# Designing a minibinder against a putative quinol monooxygenase

The target is a putative quinol monooxygenase from Mangrovibacterium, and the sequence used here may be one domain of it. The binding site spans a helical surface, a loop and the strand that follows.

Target sequence: MINVIATFAVLKEQTDCFLELAEELVNETVKEAGCIEYELIRDQDSRSVFIMVEKWESKEHLDSHSNSDHFRRIIPQISKLVEQEITVRVCNKVF

Starting minibinder, 89 residues: GEEDITPEEKEKVDAVFAEVDEEDFTAESLNSAAVDEKYAEFEDVNNPKEVADYFKYKAEKYLEEKPSNGIYRYLFFMNLAFAILRRNQ

Backbone model:
Amino acid sequence: MINVIATFAVLKEQTDCFLELAEELVNETVKEAGCIEYELIRDQDSRSVFIMVEKWESKEHLDSHSNSDHFRRIIPQISKLVEQEITVRVCNKVF
Amino acid sequence: GEEDITPEEKEKVDAVFAEVDEEDFTAESLNSAAVDEKYAEFEDVNNPKEVADYFKYKAEKYLEEKPSNGIYRYLFFMNLAFAILRRNQ
Repeated sequence: MINVIATFAVLKEQTDCFLELAEELVNETVKEAGCIEYELIRDQDSRSVFIMVEKWESKEHLDSHSNSDHFRRIIPQISKLVEQEITVRVCNKVF
Repeated sequence: GEEDITPEEKEKVDAVFAEVDEEDFTAESLNSAAVDEKYAEFEDVNNPKEVADYFKYKAEKYLEEKPSNGIYRYLFFMNLAFAILRRNQ
């Protein structure tokens, strides 16, 4: 099981556009084989900061996700809406 | 203009693209340690905005070629461009 945390610091004027793209990304990604969890959450204080919380059955499933048509189409559009590095942490469950 | 990327800066960017193999890029390639390591090569450039713009240009051209598993390489270069802009201010 692979846990992923991806953080997006979105330009304040672009949050509606980001949310539309992110919703489409979530809706398509939850259909993928090996997708256990794929949820967008929002920082309570920094309202333009969003985090994708993901769980995948295996590294192979995560790799397949990165090659999916929806991922490759949507992520470049999202990358134009952020003001900072998109950070990604790939984690193993400890407990 | 005079504030365009210098030939030396362009060569540094091009060298990063030539050094990095597509097969080596995964989600783990986006961790901050990997970006920090490459950022160190650019912390003293004269034209950080132009260097960052050239990184973005190269990353977008790379993605247009539709390489297999190329999205993480694209994101790595975009993140590096952001780091150059943010940390040189």

Helix 4 of the starting binder supplies most of the interface. Binder I71, Y72, Y74 and L75 cover a hydrophobic patch formed by target F71, I75 and P76. Further along, binder N79, F82, R86 and R87 meet the acidic loop around target E85, while binder E28 and L30 rest against the strand at target V90 and V88.

All structures and binding outcomes here are computed predictions, and none comes from an experiment. Each candidate carries substitutions in the binder and is compared with the template, the best design so far.

## 1. M to N at position 78

Replacing M with N at position 78 leaves predicted binding essentially unchanged, and the template stays. Both side chains only graze target S79 from helix 4, so exchanging a hydrophobic group for an amide appears to cost little here.

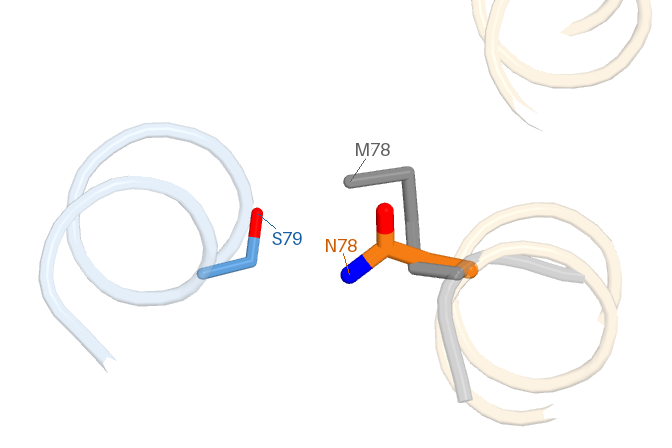
M to N at position 78 beside target S79, with the old side chain in gray, the new one in orange and target residues in blue. Each close-up shows one of several predicted models, with close polar atoms joined by dashes; the text follows the consensus of the predictions, so the two can differ.

## 2. L to M at position 30, I to Y at 71, Y to R at 74

With L to M at position 30, I to Y at 71 and Y to R at 74, predicted affinity falls sharply, and the candidate is dropped. In the template, binder L30 touches target V88, binder I71 sits against target S66, F71, I75 and P76, and binder Y74 lies on target P76 while hydrogen bonding to target S79. The candidate cannot be placed reliably. A bulky ring and a new charge may disrupt the hydrophobic fit, but no substitution can be singled out.

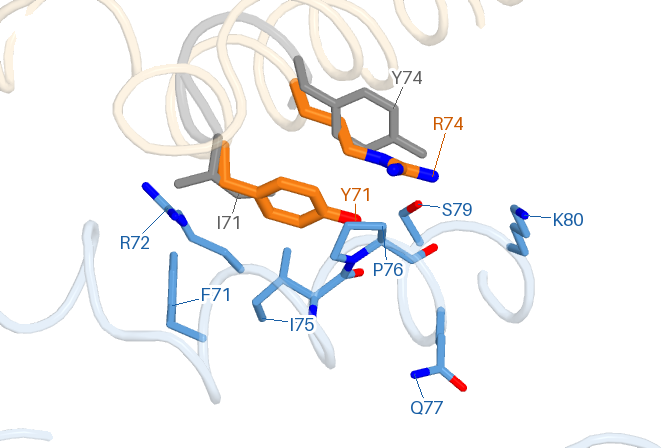
I to Y at position 71 and Y to R at 74, overlaid on the template's pose near target F71, I75, P76 and S79.

## 3. E to A at position 60

E to A at position 60 makes no appreciable difference to predicted binding and is not kept. This helix 3 glutamate only brushes target K80, so little is lost with alanine, which has no lasting contact.

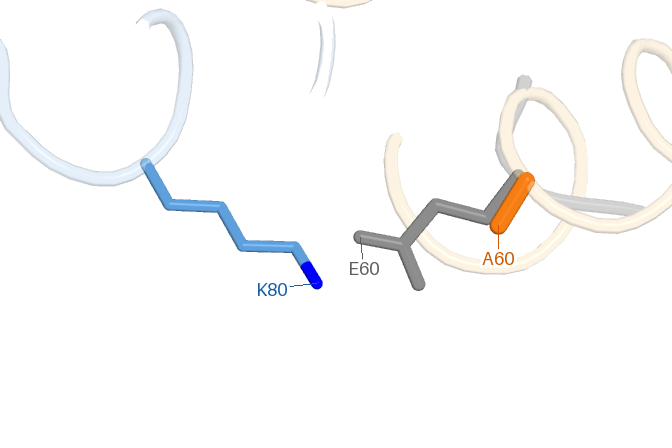
E to A at position 60, with target K80.

## 4. F to T at position 82

The candidate with F to T at position 82 is predicted to bind more tightly and becomes the template. The phenylalanine on helix 4 spreads across target V82, E83, Q84 and E85, whereas threonine touches only target Q84 and E85. Elsewhere, binder E60 gains a salt bridge to target K80, binder N79 settles against target I86, and binder A83 meets target E85. The smaller side chain probably lets the helix seat better against the loop.

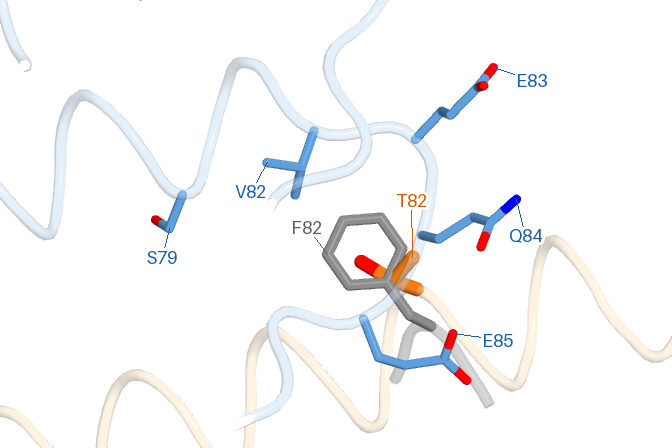
F to T at position 82, with target S79 and V82 through E85.

## 5. T to K at position 82

T to K at position 82 reduces predicted binding, so threonine stays. Lysine keeps the contacts with target Q84 and E85, reaches target V82 and hydrogen bonds to the backbone of target S79. However, binder I71 leaves target S66, and binder Y74 loses its hydrogen bond to target S79. Accommodating the long side chain may disturb the rest of helix 4.

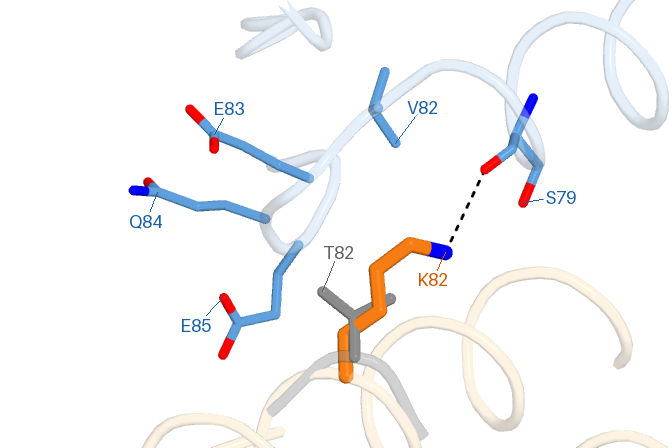
T to K at position 82, with target S79 and V82 through E85.

## 6. S to E at position 32

Predicted affinity holds about steady with S to E at position 32, and the template is retained. Serine on helix 2 has no stable target contact, while glutamate touches target T87 and forms a salt bridge with target R89. The cost of taking these charges out of water may offset their attraction.

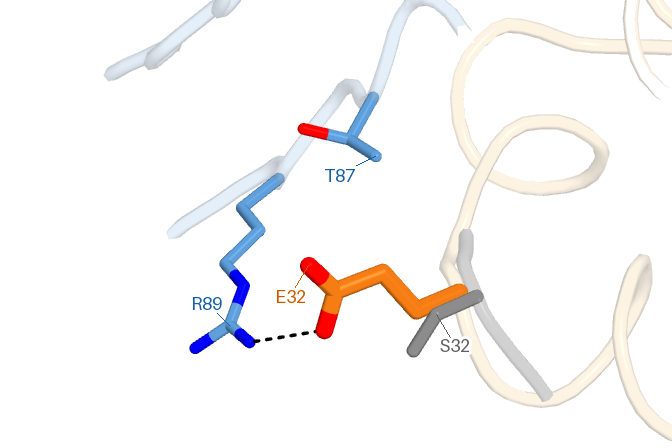
S to E at position 32, with target T87 and R89.

## 7. E to K at position 60

E to K at position 60 gives a poorer predicted binder, which is set aside. The salt bridge to target K80 disappears, and lysine finds no steady partner, possibly because the like charges repel. The harmless alanine of candidate 3 belongs to an earlier template in which this bridge is absent.

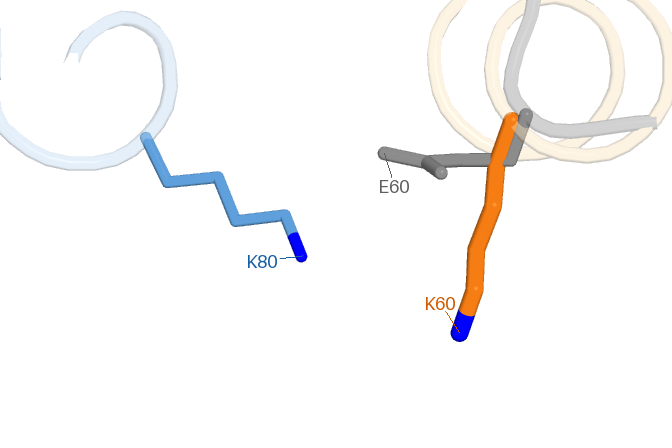
E to K at position 60, with target K80.

## 8. L to V at position 63, P to G at 67

Predicted binding is greatly reduced by L to V at position 63 together with P to G at 67, and neither is kept. In the template, binder L63 on helix 3 leans on target P76, and the backbone of binder P67 hydrogen bonds to target R72. No dependable arrangement emerges for the candidate. Valine's shorter reach or a more flexible loop before helix 4 could be responsible.

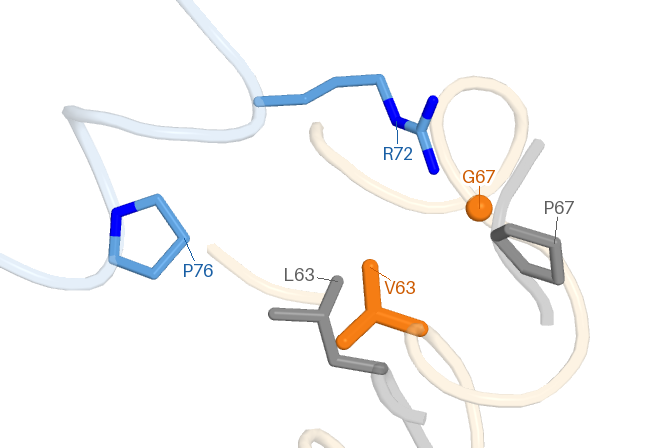
L to V at position 63 and P to G at 67, with target R72 and P76.

## 9. E to M at position 28, T to R at 82

Carrying E to M at position 28 and T to R at 82, this candidate is predicted to bind more weakly, and the template stands. Methionine touches target V90 just as glutamate does. Arginine adds hydrogen bonds to target S79 and a contact with target V82. The losses of candidate 5 recur at binder I71 and Y74, and the bridge from binder E60 to target K80 also breaks. That resemblance suggests the long side chain at 82, although its effect is not isolated.

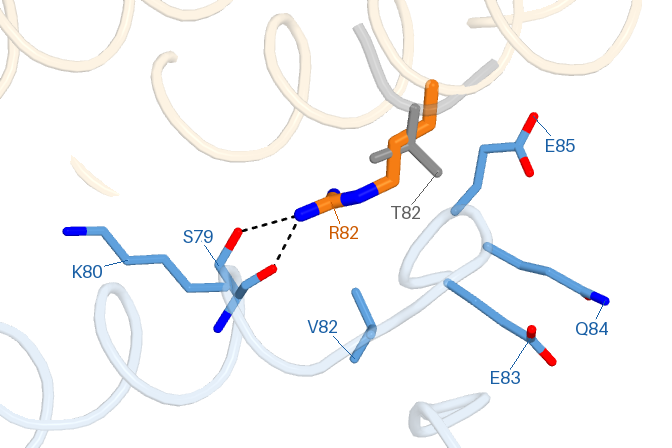
T to R at position 82, with target S79, K80 and V82 through E85.

## 10. E to F at position 28, N to L at 31, L to H at 75

Combining E to F at position 28, N to L at 31 and L to H at 75 yields a far poorer predicted binder, which is discarded. In the template, binder E28 touches target V90, binder N31 skims target V88, and binder L75 rests on target I75. The new contacts are too uncertain to describe. Polar histidine plausibly suits the hydrophobic patch badly, but the two loop substitutions may also contribute.

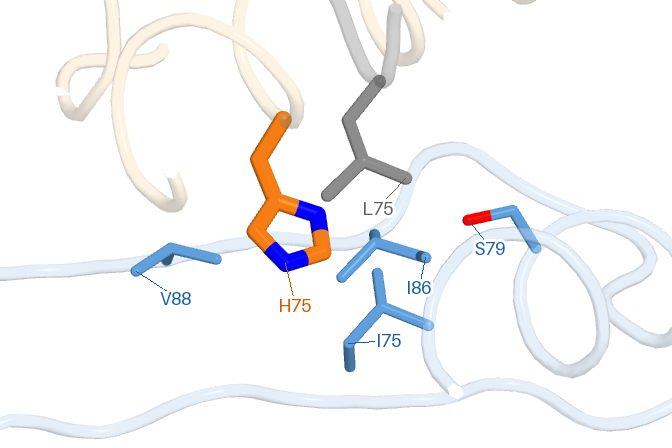
L to H at position 75, with target I75, S79, I86 and V88.

## 11. V to I at position 35, N to G at 69, A to K at 83

With V to I at position 35, N to G at 69 and A to K at 83, predicted affinity rises, and all three enter the template. Lysine on helix 4 keeps alanine's contact with target E85 and adds a salt bridge to it. In the loop, asparagine's faint contacts with target S66, N67 and R72 give way to a hydrogen bond from the glycine backbone to target R72, which also bonds to the backbones of binder L63 and K66. On helix 2, isoleucine loses valine's light touch on target E85.

Binder R87 gives up its salt bridge to target E85, and binder I71 and T82 lose contact with target S66 and E85 respectively. Charge pairing at 83 and extra room for target R72 are both plausible sources of the gain.

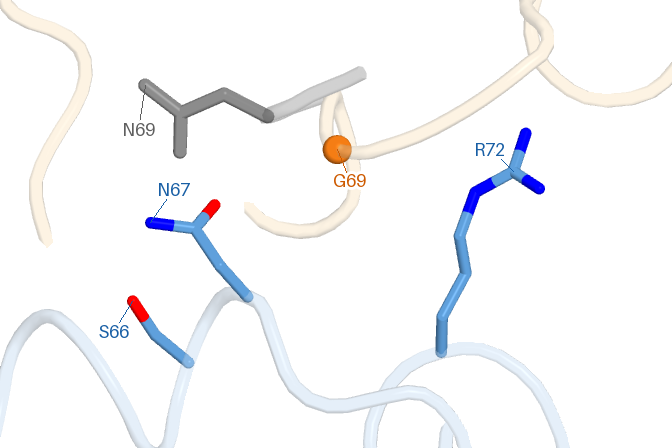
N to G at position 69, with target S66, N67 and R72.

## 12. S to E at position 32, G to S at 70

S to E at position 32 with G to S at 70 improves predicted binding, making this the template. Glutamate gains a salt bridge to target R89, while loop position 70 has no steady target contact before or after. Binder L30 now forms a hydrogen bond between its backbone and that of target V88, and binder T82 regains target E85, although binder L63 leaves target R72 and P76. Since the same glutamate is neutral in candidate 6, the gain may depend on binder S70, the newer template or the combination.

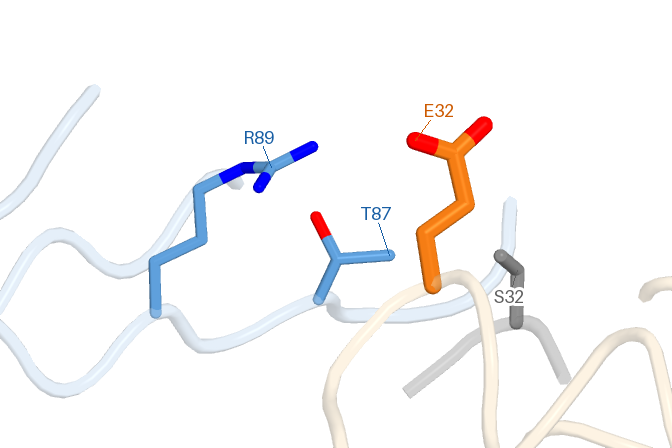
S to E at position 32, with target T87 and R89.

## 13. L to A at position 75, M to L at 78

After L to A at position 75 and M to L at 78, predicted affinity falls steeply, and neither is adopted. Binder L75 contacts target I75 in the template, whereas binder M78 only grazes target S79 and K80. The candidate's placement is unreliable. Lost hydrophobic contact at 75 is the likelier cause, given that position 78 tolerates asparagine in candidate 1.

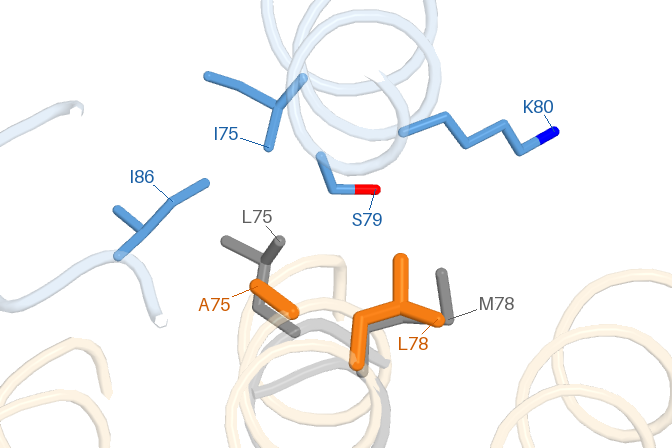
L to A at position 75 and M to L at 78, overlaid on the template's pose near target I75, S79, K80 and I86.

## 14. D to E at position 21

D to E at position 21 reduces predicted binding, so aspartate remains. Neither loop residue makes a lasting target contact. The backbone bond from binder L30 to target V88 is lost, as is the contact of binder I71 with target R72, while contacts with target P76 and S79 return. These shifts do not clearly explain the result.

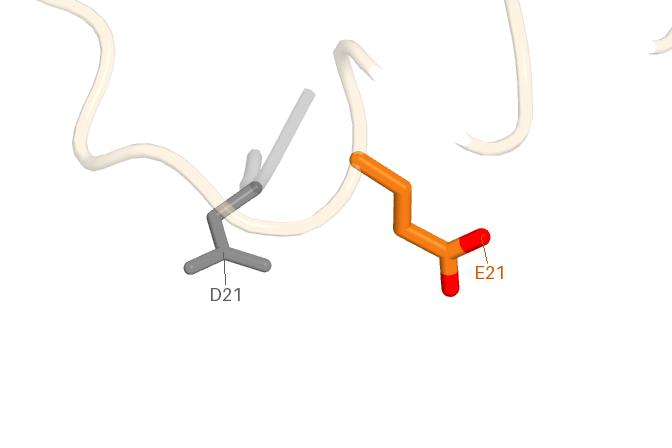
D to E at position 21, with no target residue close enough to draw.

## 15. I to L at position 71, T to K at 82, K to E at 83

The candidate bearing I to L at position 71, T to K at 82 and K to E at 83 is predicted to bind far more weakly and is dropped. Leucine keeps target F71 and R72 but misses target I75. Binder K82 bonds to the backbone of target S79 and loses target E85, while binder E83 replaces a salt bridge with a like charge beside target E85. The bridges from binder E60 and R86 also vanish. Repulsion and poorer fit probably add together.

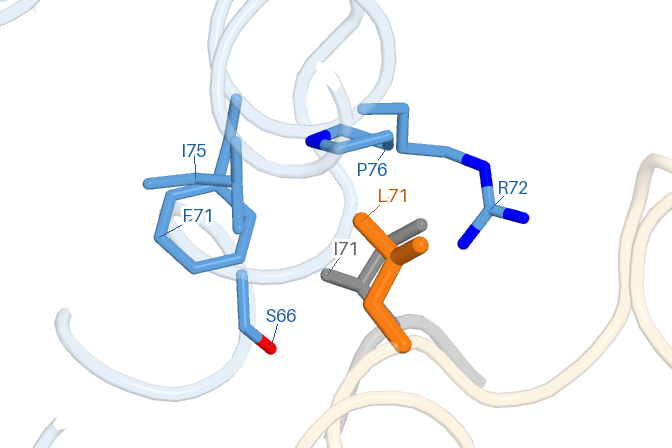
I to L at position 71, with target S66, F71, R72, I75 and P76.

## 16. S to P at position 68, L to M at 75, T to K at 82

S to P at position 68, L to M at 75 and T to K at 82 greatly reduce predicted binding, leaving the template in place. Proline, like serine, just brushes target R72. Methionine keeps target I75 and adds target I86, and lysine again reaches target S79 and V82. However, binder E60 loses target K80, and binder G69 loses its backbone bond to target R72. Proline may constrain the loop, compounding the cost of lysine.

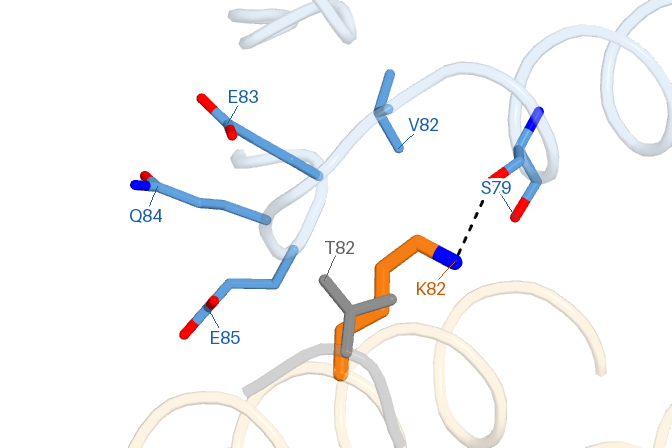
T to K at position 82, with target S79 and V82 through E85.

## 17. T to K at position 82

On this template, T to K at position 82 alone again makes a poorer predicted binder and is not kept. Lysine adds target V82 and the bond to the backbone of target S79, and binder D36 no longer sits near the like charge of target E85. These apparently favorable changes do not account for the outcome, though it agrees with a preference for a compact residue here.

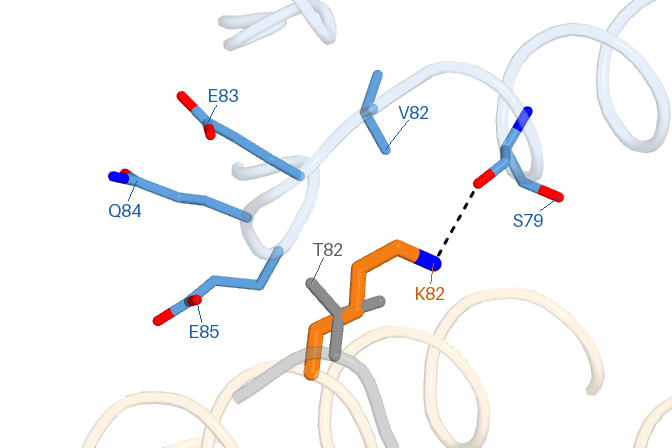
T to K at position 82, beside target S79, V82, Q84 and E85.

## 18. F to L at position 55, S to P at 68, T to K at 82

With F to L at position 55, S to P at 68 and T to K at 82, predicted affinity falls a long way, and the template stays. Position 55 on helix 3 has no steady target contact in either form, and position 68 still only skims target R72. Lysine bonds to target S79 but leaves target E85, and binder P67 loses its backbone bond to target R72. The drop exceeds that for lysine alone, suggesting an added cost from an altered loop or altered packing within the binder.

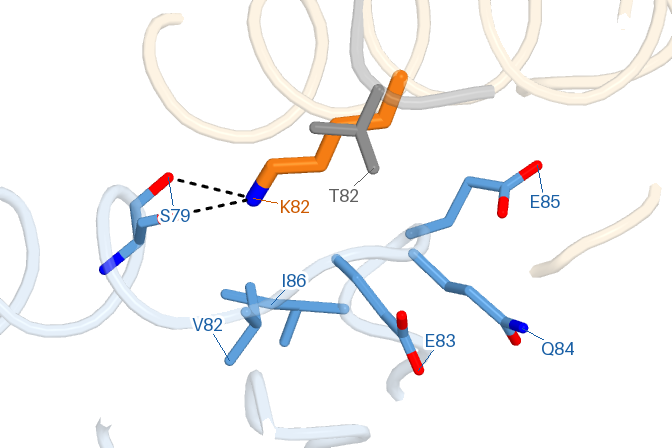
T to K at position 82, with target S79 and V82 through I86.

## The best design

Candidate 12 is the best overall and a far better predicted binder than the start, with a confidently modelled interface. It carries S to E at position 32, V to I at 35, N to G at 69, G to S at 70, F to T at 82 and A to K at 83.

Final sequence: GEEDITPEEKEKVDAVFAEVDEEDFTAESLNEAAIDEKYAEFEDVNNPKEVADYFKYKAEKYLEEKPSGSIYRYLFFMNLATKILRRNQ

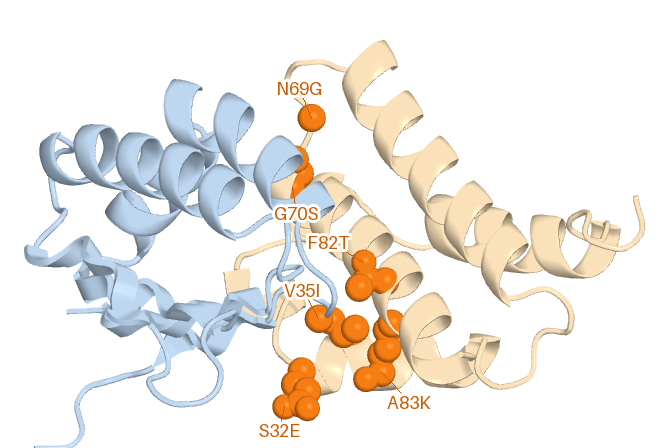
The whole final complex, with the target in pale blue, the binder in pale orange and side chains that differ from the start as orange spheres.

## What this target wants from a binder

The predictions favor hydrophobic and aromatic side chains, binder I71, Y72, Y74 and L75, over target F71, I75 and P76. The preceding loop offers backbone hydrogen bonds from binder P67 and G69 to target R72.

At the acidic loop, they favor a compact threonine at binder position 82, the only gain traced to a single substitution. Around it, the amide of binder N79 bonds to the backbone of target I86, and the positive binder K83 and R86 pair with target E85. Along the strand, binder L30 and N31 bond backbone to backbone with target V88. Binder glutamates 28, 32 and 60 pair with target K59, R89 and K80 respectively.

The predictions argue against long or bulky residues at binder position 82 and a positive charge at 60. On evidence from combined substitutions only, they also disfavor a negative charge at 83, proline at 68 and replacing binder I71 or L75. An added contact does not by itself mean tighter predicted binding.